Side-chain replacements in a nanobody against a Bet v I family protein

The target is a Bet v I/Major latex protein domain-containing protein from Paniceae: MKGSKSHEVEADGVPASELWDDIYAGLGFVQLFHKLLPQVLRKVDVVRGDGGVGTVLQVTLVPPGNPAGPEMTYQEEFVKIDHENRVKETLAIEGDVLKLGFTTYVTRLEIIEKGPSSSAIRSALEYEFDDGHPEIEDAASTAPLDAAAEKIAQYLKEQKDTQAST

The starting binder is a nanobody: EVQLVESGGGVVQPGRSLRLSCAASGFTFSLFSFHWVRQAPGKGLEWIGNIDFRRDTNYNPSLKSLVTISRDDSTNTLYLQMNSLRAEDTAIYYCARYDPGGGDFPLDYWGKGTLVTVSS

The site spans target helices (including F33, D96, D138 and P144), strands (L61, M72, Y74) and loops (V40, P63, P64). Numbering is sequential along each chain, and CDR1 to CDR3 are the nanobody's binding loops. All structures and binding changes here are computed predictions, not laboratory observations. Each variant is made from the parent, the best design so far, and compared with it.

Problem. Three CDR3 replacements come together: R to V at position 97, Y to F at position 98 and P to A at position 100. R97 has no steady target partner, Y98 rests on target L61, M72 and D96, and P100 meets target D96 and V97. What happens?

Solution. The variant underperforms in silico and is set aside. It has no reliable bound structure, so the loss cannot be traced to one replacement.

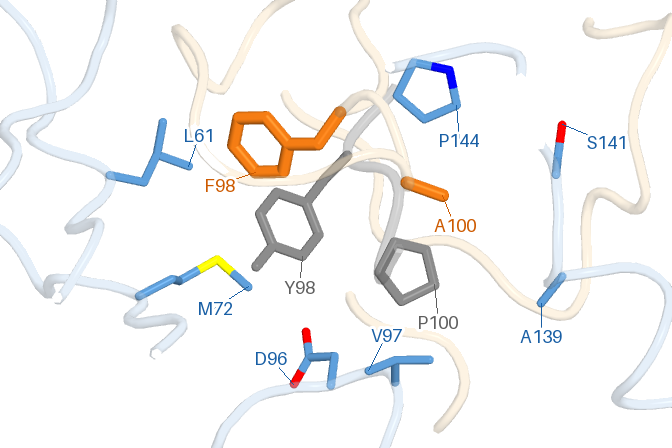
Y to F at position 98 and P to A at position 100 on the parent's pose, with old side chains gray, new ones orange, and target residues including M72, D96 and V97 blue. These views use one predicted model apiece and draw its polar contacts as dashes; the discussion ignores those that don't recur across predictions.

Problem. Take Y to N at position 98 alone. Can a small amide stand in for the ring against target L61, M72 and D96?

Solution. The replacement is predicted to diminish binding, and the parent stays. The new contacts are uncertain, but asparagine probably cannot cover the leucine and methionine as a ring does.

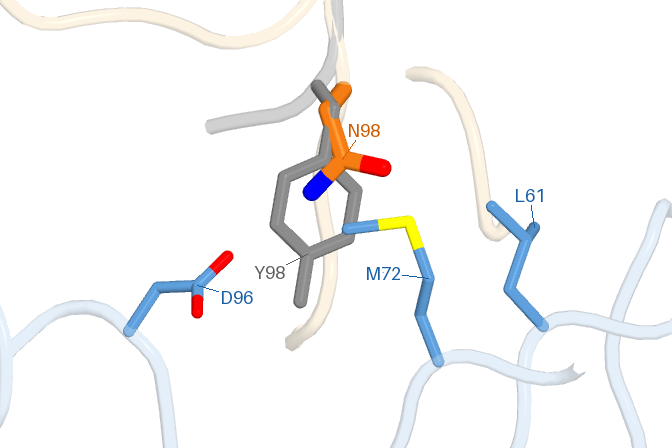
Y to N at position 98 on the parent's pose, beside target L61, M72 and D96.

Problem. Binder P100 touches target D96 and V97, G103 grazes target V59 and Y74, and F105 lies against target F33 and A148. What follows from P to E at position 100, G to D at position 103 and F to I at position 105?

Solution. This is a predicted loss, with no dependable pose, and nothing is kept. Glutamate near target D96 may be repelled, although the other replacements could matter as much.

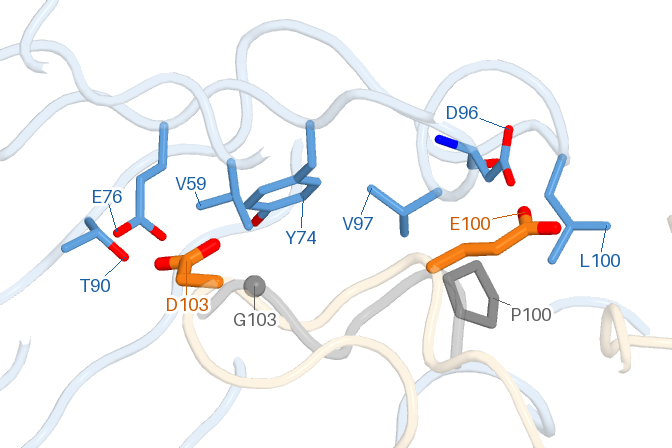
P to E at position 100 and G to D at position 103 on the parent's pose, near target V59, Y74, D96 and V97.

Problem. Consider G to I at position 103, D to L at position 104 and F to G at position 105. G103 skims target V59 and Y74, D104 makes a backbone hydrogen bond with target R42 and sits near the like-charged target E76, and F105 meets target F33 and A148. How does redistributing the bulk fare?

Solution. It underperforms in silico and is dropped. The binder cannot be placed with confidence; losing the ring or crowding position 103 are both possible causes.

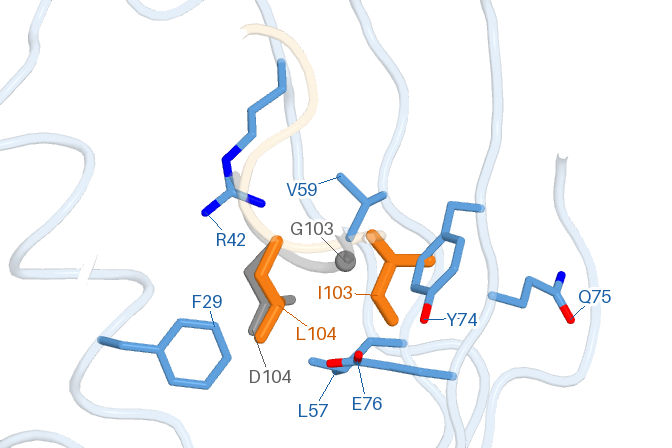
G to I at position 103 and D to L at position 104 on the parent's pose, near target R42, V59, Y74 and E76.

Problem. T28 in CDR1 hydrogen-bonds to target D138, while F53 in CDR2 leans on target D96, K99 and L100. What do T to H at position 28 and F to R at position 53 do?

Solution. Together they are predicted to diminish binding, so neither is retained. No trustworthy pose emerges. Histidine may disrupt the hydrogen bond, or arginine may be repelled by target K99.

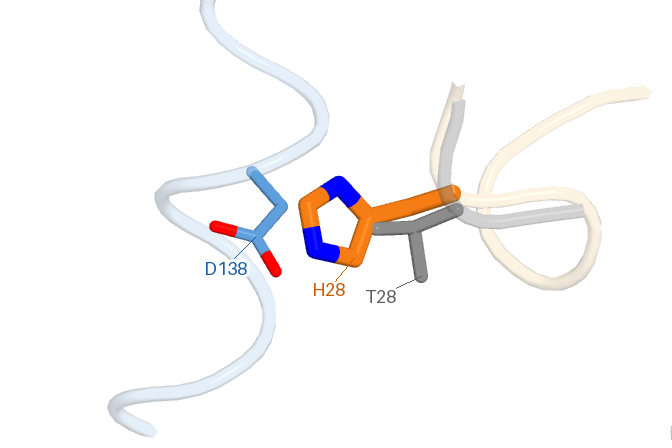
T to H at position 28 on the parent's pose, beside target D138.

Problem. Now take L to V at position 31 and P to F at position 106. L31 in CDR1 contacts target L100, I136, D138 and A139, and P106 in CDR3 just brushes target R42. With one side chain shrinking and one growing, where does the balance fall?

Solution. The variant outperforms in silico and becomes the parent. The binder shifts, setting V31 against target E135 and A139, and F106 against target V40, L61, V62, P63 and M72. Binder L107 and W110 reach target P64, while D104 loses its bond with target R42 and Y98 leaves target L61. Covering a nonpolar patch with the new ring is a likely benefit, though this variant does not separate the two replacements.

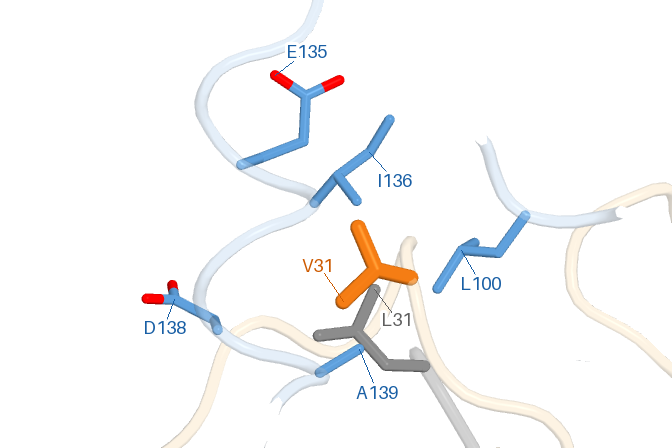
L to V at position 31, with target L100, E135, I136, D138 and A139.

Problem. Binder Y98 now touches target M72 and D96 and hydrogen-bonds to the latter, and F106 covers the patch around target L61. Are Y to F at position 98 and F to M at position 106 tolerated?

Solution. The predicted loss is large, and the parent stands. Without a credible pose the cause is uncertain, but phenylalanine lacks the hydroxyl for bonding to target D96, and methionine lacks a flat aromatic face.

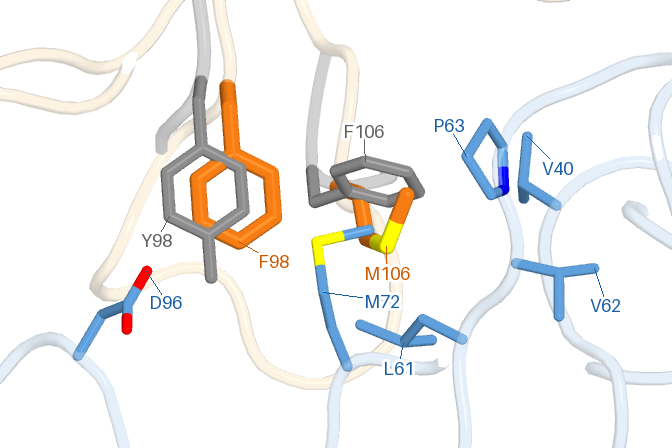
Y to F at position 98 and F to M at position 106, with target V40, L61, M72 and D96.

Problem. D99 in CDR3 rests against target P144. What is the effect of D to P at position 99?

Solution. Predicted binding is about unchanged, and the parent is kept. P99 only grazes target A139. Binder T28 gains contact with target E135 and F53 with target D96, while Y98 loses its hold on that aspartate, so the changes may cancel.

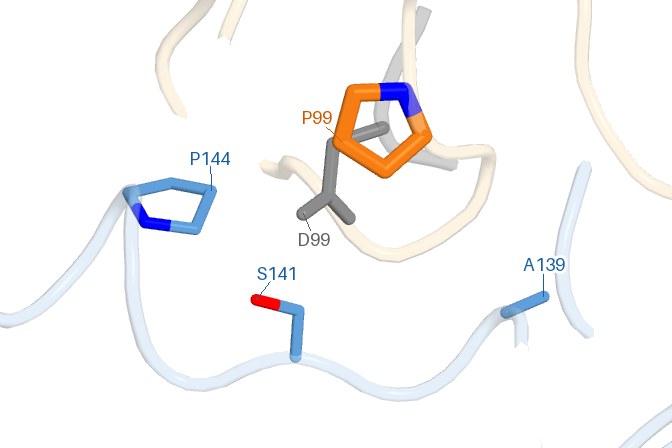
D to P at position 99, with target A139, S141 and P144.

Problem. R54 in CDR2 has only glancing contact with target K99, another positive residue. Does reversing the charge, R to D at position 54, matter?

Solution. The variant is roughly level in silico and is not adopted. D54 still hardly reaches the lysine, although binder D52 gains a salt bridge to it. Perhaps water competes well enough for these charges that pairing them earns little.

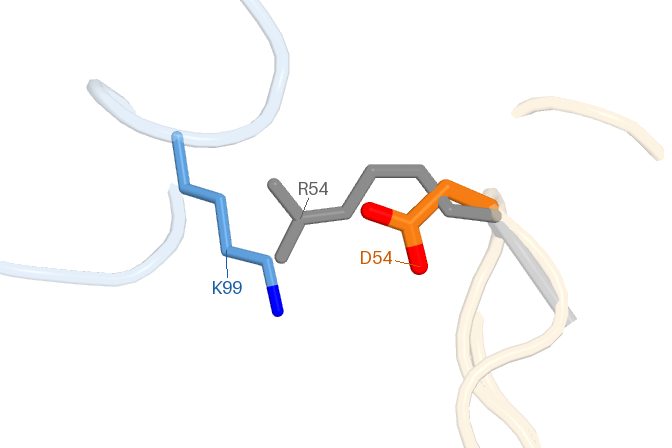
R to D at position 54, beside target K99.

Problem. Binder F106 contacts target V40, L61, V62, P63 and M72. How does another hydrophobic side chain compare, with F to I at position 106?

Solution. Isoleucine underperforms in silico, so F106 stays. I106 holds only target L61 and M72, and binder P100 and F105 lose contact with target D96 and L37, respectively. The patch appears to need the breadth of a ring as well as hydrophobicity.

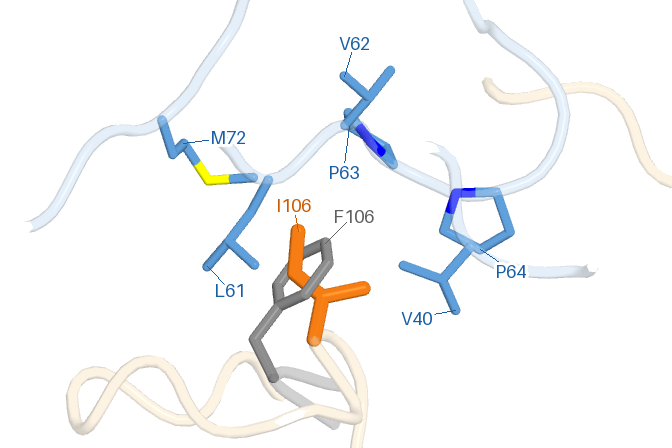
F to I at position 106, with target V40, L61, V62, P63 and M72.

Problem. Binder Y98 lies on target M72 and bonds to target D96, while D104 sits against target L37 and A148. What comes of Y to G at position 98 with D to L at position 104?

Solution. The pair is predicted to diminish binding sharply and is discarded. No convincing complex is modelled. Leucine seems compatible with those nonpolar neighbours, so suspicion falls on the missing tyrosine, in line with the earlier loss with asparagine there.

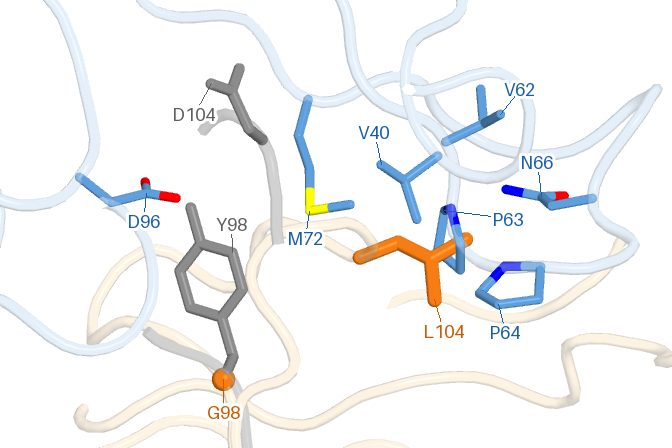
Y to G at position 98 and D to L at position 104 on the parent's pose, with target residues including V40, M72 and D96.

Problem. G101 in CDR3 lightly touches target V97 and Y105. What happens when it gains a ring, G to F at position 101?

Solution. A large predicted loss results, and glycine remains. The bound arrangement is unresolved. There may be no room for a ring, or the loop may need backbone angles that only glycine adopts easily.

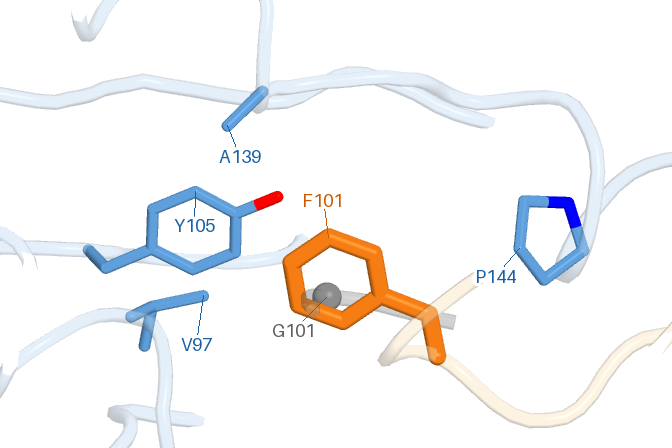
G to F at position 101, with target V97, Y105, A139 and P144.

Problem. Binder T28 both touches and hydrogen-bonds to target D138. How does a different polar group do, with T to N at position 28?

Solution. It underperforms heavily in silico, gives no reliable pose and is dropped. Asparagine can also donate hydrogen bonds, so the exact reach of threonine's hydroxyl, or its branched shape, probably matters.

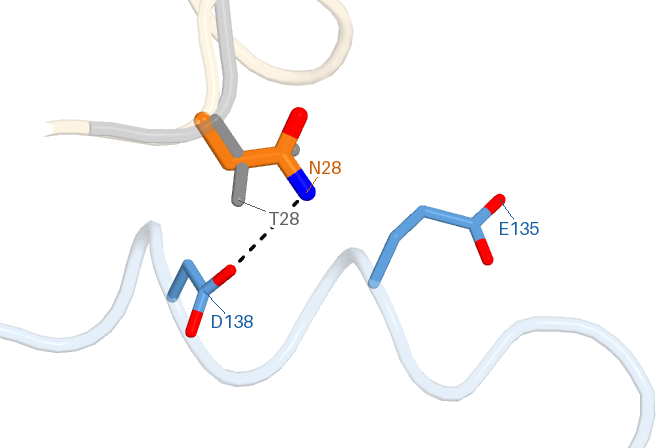
T to N at position 28, with target E135 and D138.

Problem. Combine T to H at position 28 with N to Y at position 58. T28 bonds to target D138, and N58 in CDR2 rests on target P70. What do two rings do here?

Solution. They bring a large predicted loss, and the parent is unchanged. The new contacts cannot be read with confidence. Losing threonine is a plausible cause, but the tyrosine's own effect is unknown.

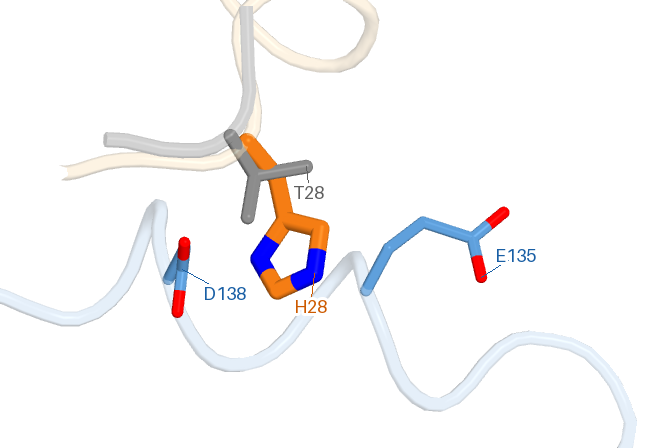
T to H at position 28, with target E135 and D138.

Problem. Return to binder D99, against target P144. What does D to N at position 99 do, keeping the shape while removing the charge?

Solution. It is predicted to boost binding greatly, and this variant becomes the parent. N99 still meets target P144, binder T28 adds a backbone hydrogen bond with target D138, and V31 leaves target A139. A neutral amide is probably cheaper to bury than a carboxylate. Proline is also neutral but gives up the P144 contact and constrains the backbone, which may explain why it brings no predicted gain.

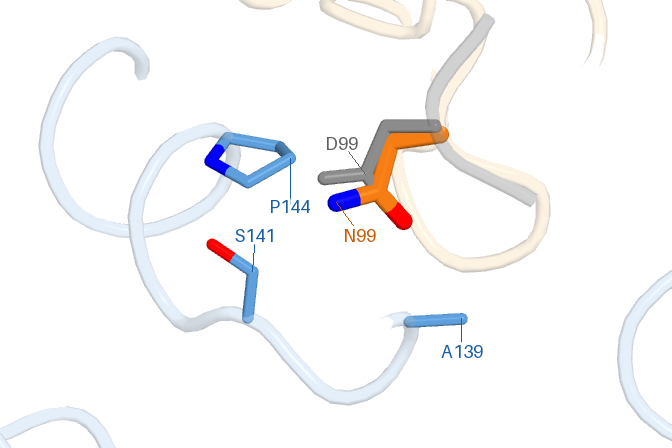
D to N at position 99, with target A139, S141 and P144.

Problem. Binder F53 now rests on target L100, G102 brushes target P144, and D104 lies against target F33 and L37. What results from F to M at position 53, G to I at position 102 and D to Y at position 104?

Solution. The result is a predicted gain, and all three are carried forward. M53 scarcely reaches target L100, but I102 meets target Y74, E76 and A92, and Y104 settles among target F29, F33, L41 and V59. Backbone hydrogen bonds appear from binder P100 to target V97 and from G103 to target Y74. Filling largely nonpolar space probably helps, though the credit belongs to the set.

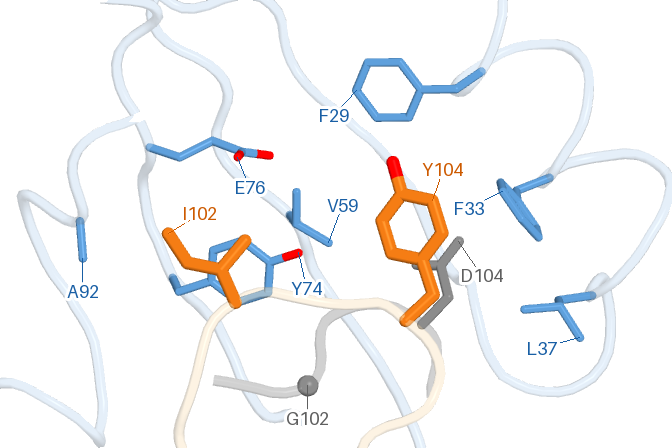
G to I at position 102 and D to Y at position 104, with target F29, F33, V59, Y74, E76 and A92.

This last variant is the best overall and far outperforms the start in silico. It carries V31, M53, N99, I102, Y104 and F106: EVQLVESGGGVVQPGRSLRLSCAASGFTFSVFSFHWVRQAPGKGLEWIGNIDMRRDTNYNPSLKSLVTISRDDSTNTLYLQMNSLRAEDTAIYYCARYNPGIGYFFLDYWGKGTLVTVSS

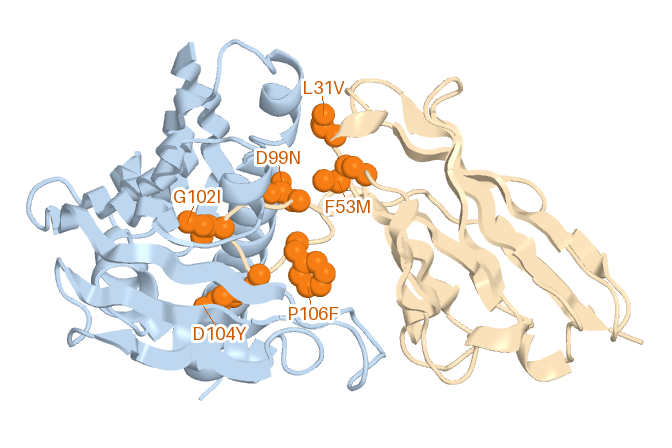
The final complex, with the target pale blue, the binder pale orange and side chains that differ from the start as orange spheres.

What does this target want from a binder? The predictions favor a CDR3 that presents broad aromatic side chains to nonpolar surfaces: F106 on the patch around target L61, and Y104 and F105 around target F33, supported by I102 beside target Y74. Of these, only position 106 is tested alone. They also favor precisely placed polar groups: tyrosine at 98 bonding to target D96, threonine at 28 bonding to target D138, and a neutral amide at 99 against target P144. Framework residues L45 and W47 complete the modelled interface along the target loop around P64.

The predictions argue against shrinking the rings at binder positions 98 and 106, exchanging T28 even for another polar residue, leaving a negative charge at 99, or putting a bulky ring in place of G101. Reversing the charge at 54 is predicted to offer little.